A lone tyrosine sits in a loop at one site on a STAS domain-containing protein from Streptomyces, sharing that surface with helices that present greasy side chains, small polar groups and several arginines. This protein is our target, and the binder is a helical minibinder of 65 residues.

Target sequence: MHSFPDHTFSLATSTDSAGDVSITITGDLDYDTSDELLATAERQLERRPAPRHLRLDCARLAGCDSAGLSILLMIRRRADVTGTRLHLDNRPAALERVLGITGTLAHFTDAPAPERPAPEQPAPGQP

Starting binder: SGLEKRAIDKAMEDRRDFLGEKNYNALQKLVDLFDAAEGNEEEQKKIYKKFNKKFDKIIEEKAKQ

Co-folded model of the target and the binder:
Amino acid sequence: MHSFPDHTFSLATSTDSAGDVSITITGDLDYDTSDELLATAERQLERRPAPRHLRLDCARLAGCDSAGLSILLMIRRRADVTGTRLHLDNRPAALERVLGITGTLAHFTDAPAPERPAPEQPAPGQP
Amino acid sequence: SGLEKRAIDKAMEDRRDFLGEKNYNALQKLVDLFDAAEGNEEEQKKIYKKFNKKFDKIIEEKAKQ
């Protein structure tokens, strides 16, 4: 008799040429998996300069319990400290419902991202 | 782990008004049991599972109308 754990959880991080970061979340965000997301997001937010935008792509998010919600709120607070706009893209209906019921949806969908111009870079020097 | 403790504290700190006094006190008892089980990882995991299950049930109950 076989039991199949369906605990596939993965993160895929990409950075565009402007330094903006996307993290794609696959699987359940819960007690067992939230540490990896928090660590990954904090590493990105500690860059210099900090990203202007950090996107969490939730299209493949299978579930999010109260431990997962707490981690999302911790990431949101950390992004505020660095001046980074946090986005929760492609939120499944179940996640939107939990955010709405708990009164936390506005933390992730309020005003447009803070606008900072693209970072100025030194003119390219020829060696 | 330190992350479990931070997650529990975050869940309690920002949601007192949402939870109400009765639910907050019930969850706080589980937080106290979690802290008392320091050094016993198996027991702490069981308590954390109970904490999340109870919190999620509160969310479900408030979703019903």
């Amino acid at each position: 008799m076989h039991s199949f754990p369906d605990h596939t959880f993965s993160l895929a991080t990409s950075t565009d040429s402007a330094g903006d970061v996307s993290i794609t979340i696959t699987g359940d965000l819960d007690y067992d998996t939230s540490d990896e997301l928090l660590a990954t997001a904090e590493r990105q937010l500690e860059r210099r300069p900090a990203p202007r935008h950090l996107r969490l792509d939730c299209a493949r998010l299978a579930g999010c319990d109260s431990a997962g919600l707490s981690i999302l709120l911790m990431i949101r607070r950390r992004a505020d400290v660095t001046g980074t706009r946090l986005h929760l893209d492609n939120r499944p209906a179940a996640l939107e419902r939990v955010l709405g019921i708990t009164g936390t949806l506005a933390h992730f969908t309020d005003a447009p991202a803070p606008e900072r111009p693209a970072p100025e870079q030194p003119a390219p020097g020829q060696p | 782990s330190g992350l479990e403790k931070r997650a529990i504290d975050k869940a309690m700190e920002d949601r007192r008004d949402f939870l109400g006094e009765k639910n907050y006190n019930a969850l706080q008892k589980l937080v106290d049991l979690f802290d008392a089980a320091e050094g016993n990882e198996e027991e702490q995991k069981k308590i954390y599972k109970k904490f999340n299950k109870k919190f999620d049930k509160i969310i479900e109950e408030k979703a019903k109308q």

Every structure and binding effect described here is inferred by computation, and none is observed in an experiment. Each round mutates the working design, meaning the best binder so far, and is judged against it.

## Round 1: K10R, R15V, Y48P

K10R and R15V fall in the binder's helix 1, and Y48P in helix 3. The starting binder cannot be placed reliably on the target, so what its residues touch is unknown. Carrying these mutations, it is predicted to underperform the working design. Its placement stays uncertain. Proline lacks the backbone NH that a helix uses for hydrogen bonding, making Y48P one plausible cause.

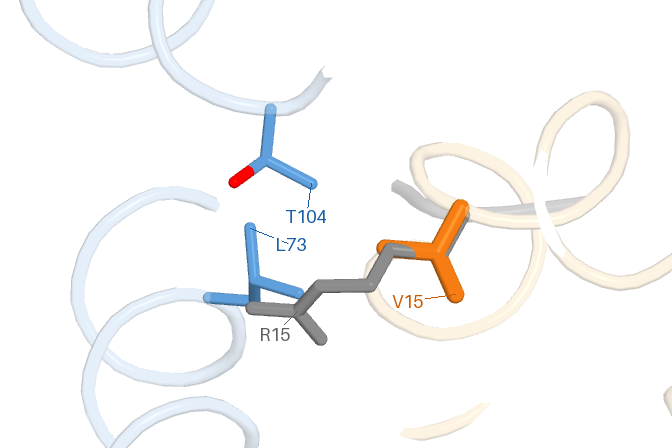
R15V near target L73 and T104, with the old binder laid onto the new pose, the old side chain gray, the new one orange and target residues blue. Each close-up shows one of several predicted models, with close polar atoms joined by dashes; the text counts only contacts that most of the models share.

## Round 2: L3F, E4S, I59P

L3F and E4S alter the start of helix 1, and I59P alters helix 3. The modelled complex is less tight than the working design's. No dependable contacts explain this, though proline may again disturb the helix.

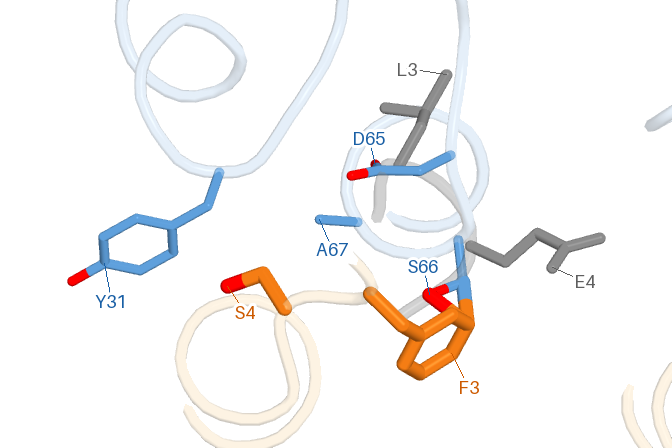
L3F and E4S with target Y31, D65, S66 and A67, the old binder overlaid on the new pose.

## Round 3: N52Q

N52Q lengthens an amide side chain in helix 3 by one carbon. The variant shows reduced predicted binding. This single change suggests that the shorter reach of asparagine suits the position, although the geometry is unresolved.

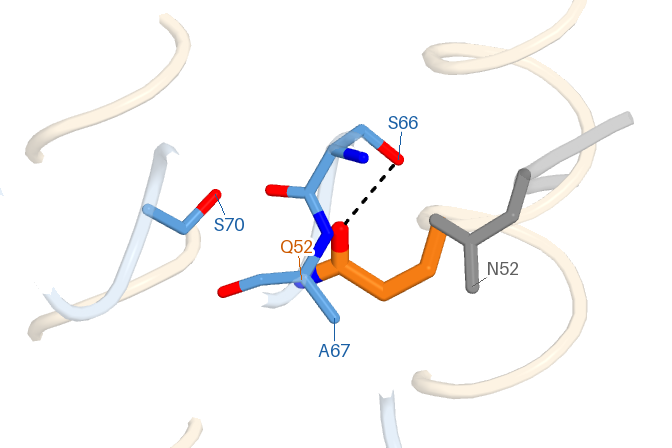
N52Q with target S66, A67 and S70.

## Round 4: E4V, K10R, R15P

E4V and R15P each remove a charge from helix 1, while K10R keeps one. The binder is expected to end up binding worse. It still has no settled position, and a mid-helix proline is only one possible reason for the loss.

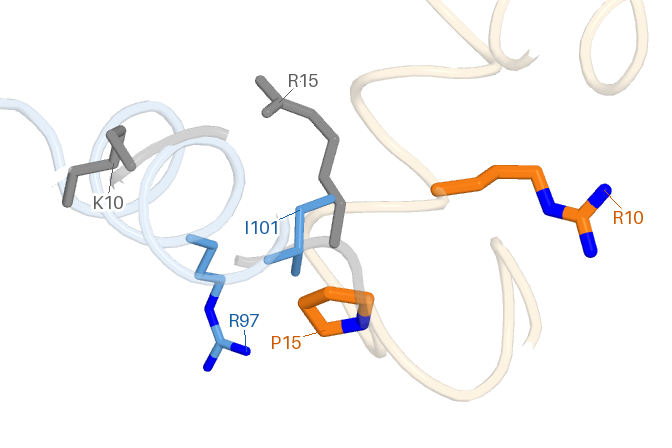
R15P and K10R with target R97 and I101, the old binder overlaid on the new pose.

## Round 5: K45Q, N52G, D56T

In helix 3, K45Q and D56T neutralize charges and N52G removes a side chain. The computed verdict is a loss of binding. Flexible glycine may loosen the helix, but the contacts are unknown and the three effects cannot be separated.

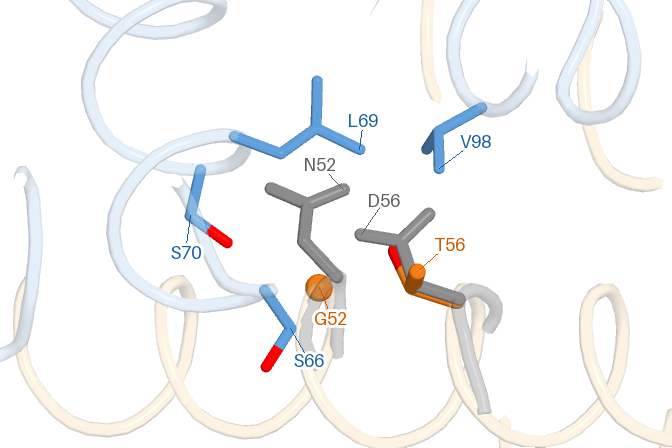
D56T and N52G with target S66, L69, S70 and V98, the old binder overlaid on the new pose.

## Round 6: I59F

I59F trades a branched aliphatic side chain in helix 3 for an aromatic ring. This binder falls short of the working design in predicted binding. Both residues are hydrophobic, so shape or size probably matters, though no trustworthy structure shows how.

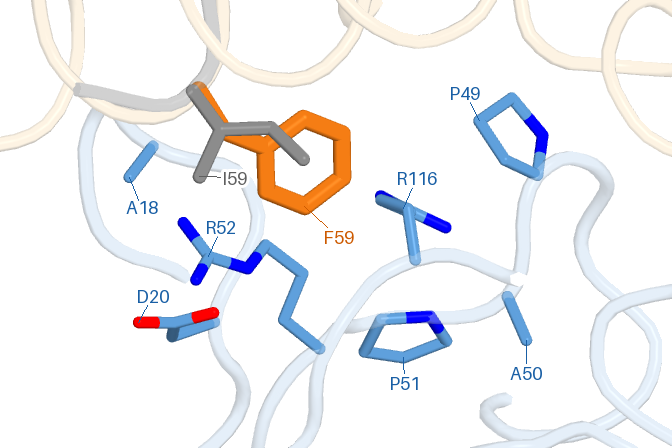
I59F with target A18, D20, P49, A50, P51, R52 and R116, the old binder overlaid on the new pose.

## Round 7: E4R, A11G, F18Y

Along helix 1, E4R reverses a charge, A11G removes a methyl group and F18Y adds a hydroxyl. The complex is predicted to hold together less tightly than the working design's. The model is too uncertain to single out a cause.

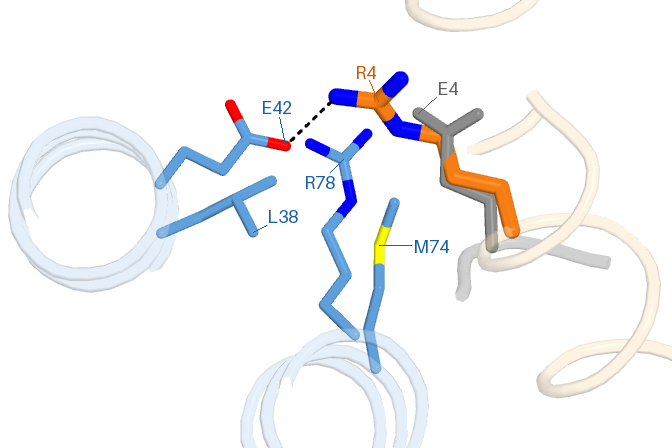
E4R with target L38, E42, M74 and R78, the old binder overlaid on the new pose.

## Round 8: L3Q, E4G, R6E

Early in helix 1, L3Q makes a greasy position polar, E4G removes an acid and R6E reverses a charge. Computed binding is reduced. The variant has no reliable placement, and the result belongs to the three mutations together.

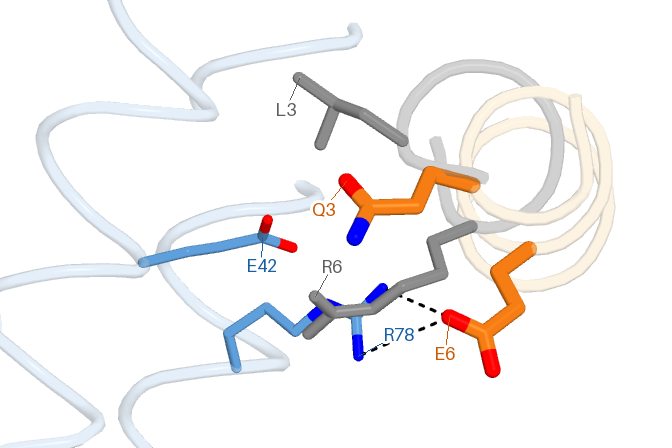
L3Q and R6E with target E42 and R78, the old binder overlaid on the new pose.

## Round 9: F18P

F18P replaces an aromatic residue in helix 1 with proline. In the prediction, the binder ends up binding worse. Contacts remain undefined, but lost hydrophobic surface and backbone strain could both contribute.

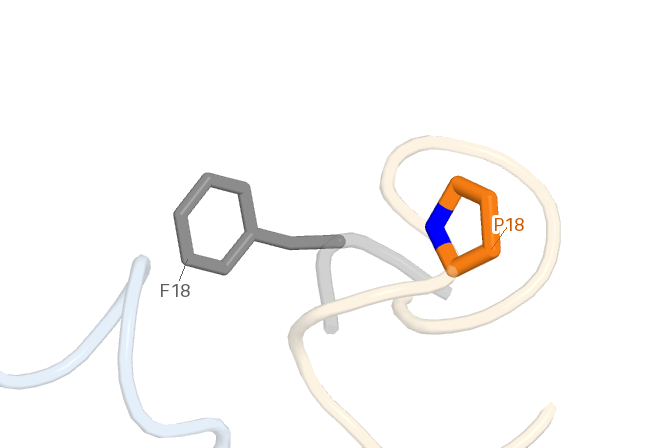
F18P, with the old binder overlaid on the new pose and no target residue close enough to draw.

## Round 10: L3S

L3S puts a small polar residue in place of the binder's first leucine. The predicted result is a loss of binding. Leucine may supply useful hydrophobic surface, although neither model establishes a partner for it.

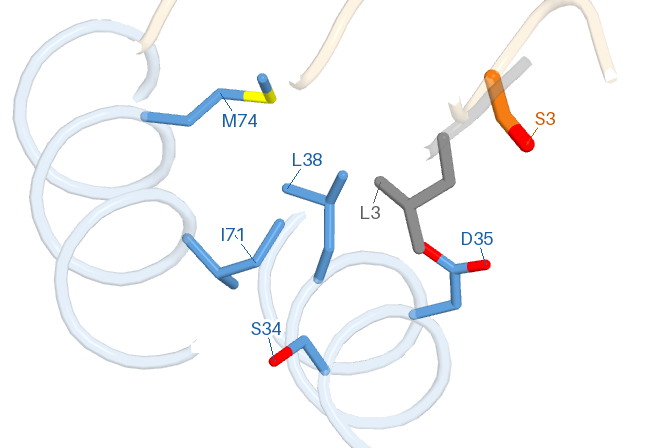
L3S with target S34, D35, L38, I71 and M74.

## Round 11: F18I

F18I keeps this helix 1 position hydrophobic but removes its ring. The binder carrying it is expected to underperform the working design, which is still the starting sequence. Its placement is unresolved, but with isoleucine and proline both trailing phenylalanine, the broad ring may be what counts.

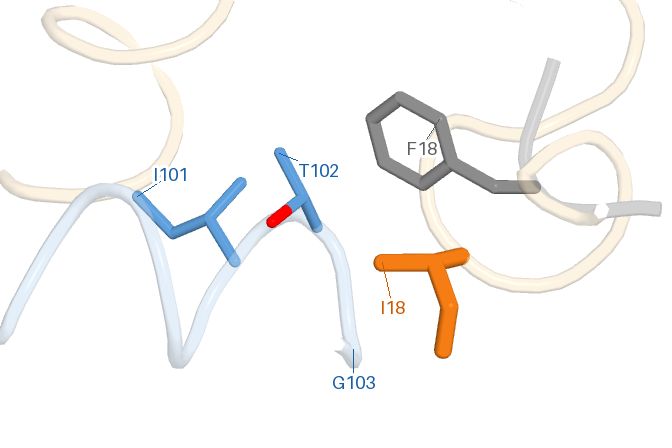
F18I with target I101, T102 and G103.

## Round 12: R6E, K10T, D14E

In helix 1, R6E reverses a positive charge, K10T removes another and D14E lengthens an acid. None of the old residues has known contacts. The complex is predicted to be far tighter than the working design's, and all three mutations are carried forward.

The binder now has a well-defined position. Its E6 forms a salt bridge with target R78 and rests on target M74. Binder T10 nestles against target L73, M74 and R77. Binder E14 lies against target L73 and R77, forming a salt bridge with R77 and a hydrogen bond to target H107.

Charge complementarity is a likely reason, since the old arginine and lysine would have faced two target arginines. No one mutation can take the credit, and R6E also appears in the unfavorable combination of round 8.

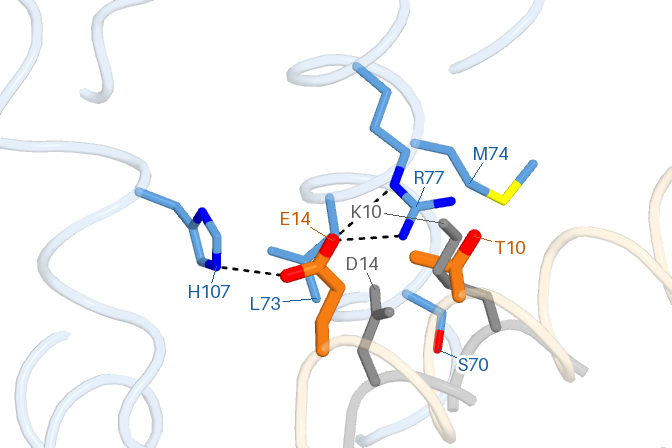
K10T and D14E with target S70, L73, M74, R77 and H107.

## Round 13: E13D

E13D shortens a helix 1 acid that forms a salt bridge with target R77. The variant shows about the same predicted binding, and the working design keeps E13. Aspartate only grazes R77, so this bridge seems dispensable, perhaps because binder E14 pairs with the same arginine.

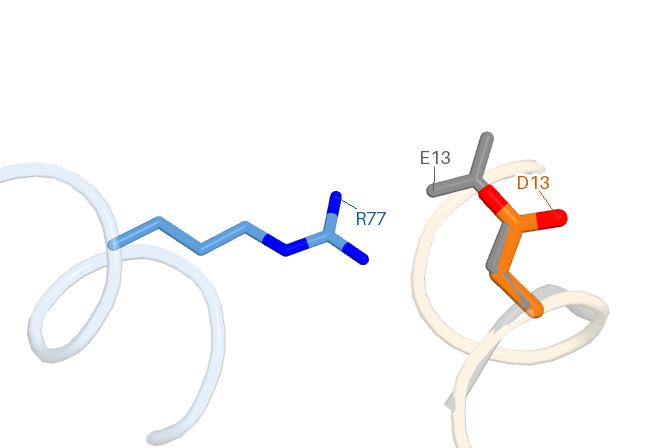
E13D with target R77.

## Round 14: A7N, T10W, D56R

A7N enlarges an alanine that lightly brushes target S70 and M74. T10W replaces the threonine seated against target L73, M74 and R77. In helix 3, D56R replaces an aspartate that touches target S66 and hydrogen-bonds to its backbone, close to the like charge of target D65.

The binder is predicted to end up binding far worse, so the mutations are dropped. It can no longer be placed with confidence. Tryptophan and asparagine may crowd the target helix, while arginine cannot accept a hydrogen bond as aspartate does. Any of these could outweigh a better charge match with D65.

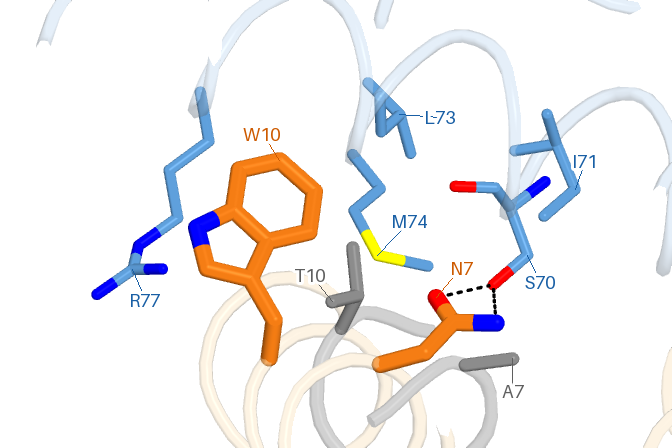
T10W and A7N with target S70, I71, L73, M74 and R77.

## Round 15: L3S

L3S returns, now in a design where the leucine leans on target L38. The computed call is a loss of binding, and L3 stays. Serine makes only glancing contact with target D35, L38 and M74, and farther away binder R15 loses its hydrogen bond to target S66. Together with round 10, this suggests that position 3 needs hydrophobic bulk.

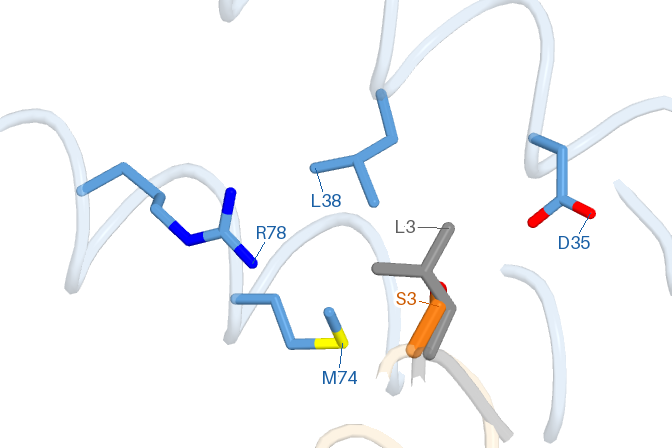
L3S with target D35, L38, M74 and R78.

## Round 16: A11L

A11L enlarges a helix 1 alanine that scarcely reaches target S70. With it, the binder is predicted to outperform the working design, and the mutation is kept.

Leucine fits against target S66, L69 and S70, probably filling space that alanine leaves open. Other contacts shift too. Binder R15 gives up its hydrogen bond to target S66 and its contact with L69, and gains hydrogen bonds to the backbone of target T102 and G103. The backbone of binder N52 gains a hydrogen bond to target S66, while binder E14 loses its bond to target H107. The gain may reflect this rearrangement as well as the added packing.

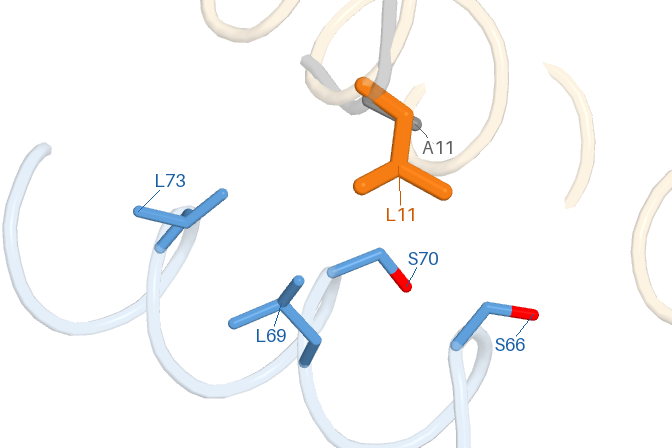
A11L with target S66, L69, S70 and L73.

## What the target wants

The best design overall carries R6E, K10T, A11L and D14E. It is predicted to bind far better than the start, with a confidently modelled interface.

Final binder: SGLEKEAIDTLMEERRDFLGEKNYNALQKLVDLFDAAEGNEEEQKKIYKKFNKKFDKIIEEKAKQ

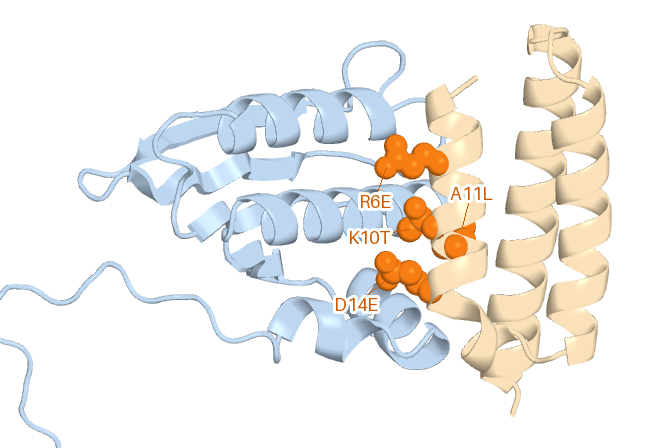
The whole final complex, with the target pale blue, the binder pale orange and the side chains that differ from the start as orange spheres.

The predictions favor a helix 1 that offers acids to the target's arginines: E6 for R78, and E14 and E13 for R77, with aspartate tolerated at 13. Between them, they favor a compact, uncharged T10 against target L73 and M74, and a larger hydrophobic L11 against L69. On either side, binder L3 covers target L38, and the ring of binder F18 covers target I101 and T102. Binder R15 supplies hydrogen bonds to the target's backbone and H107.

In helix 3, the favored design uses short polar N52 and D56 to hydrogen-bond with target S66, and aliphatic I59 to meet target I101 and T102. The target's loop tyrosine, Y31, is held by binder K45, Y48 and K49, with a hydrogen bond from E4, though no round isolates these four positions.

The predictions disfavor serine at binder position 3, isoleucine or proline at 18, glutamine at 52 and phenylalanine at 59. More tentatively, since these changes come in groups, they argue against keeping positive charges at 6 and 10, adding bulk at 7 and 10, and putting proline or glycine into the helices.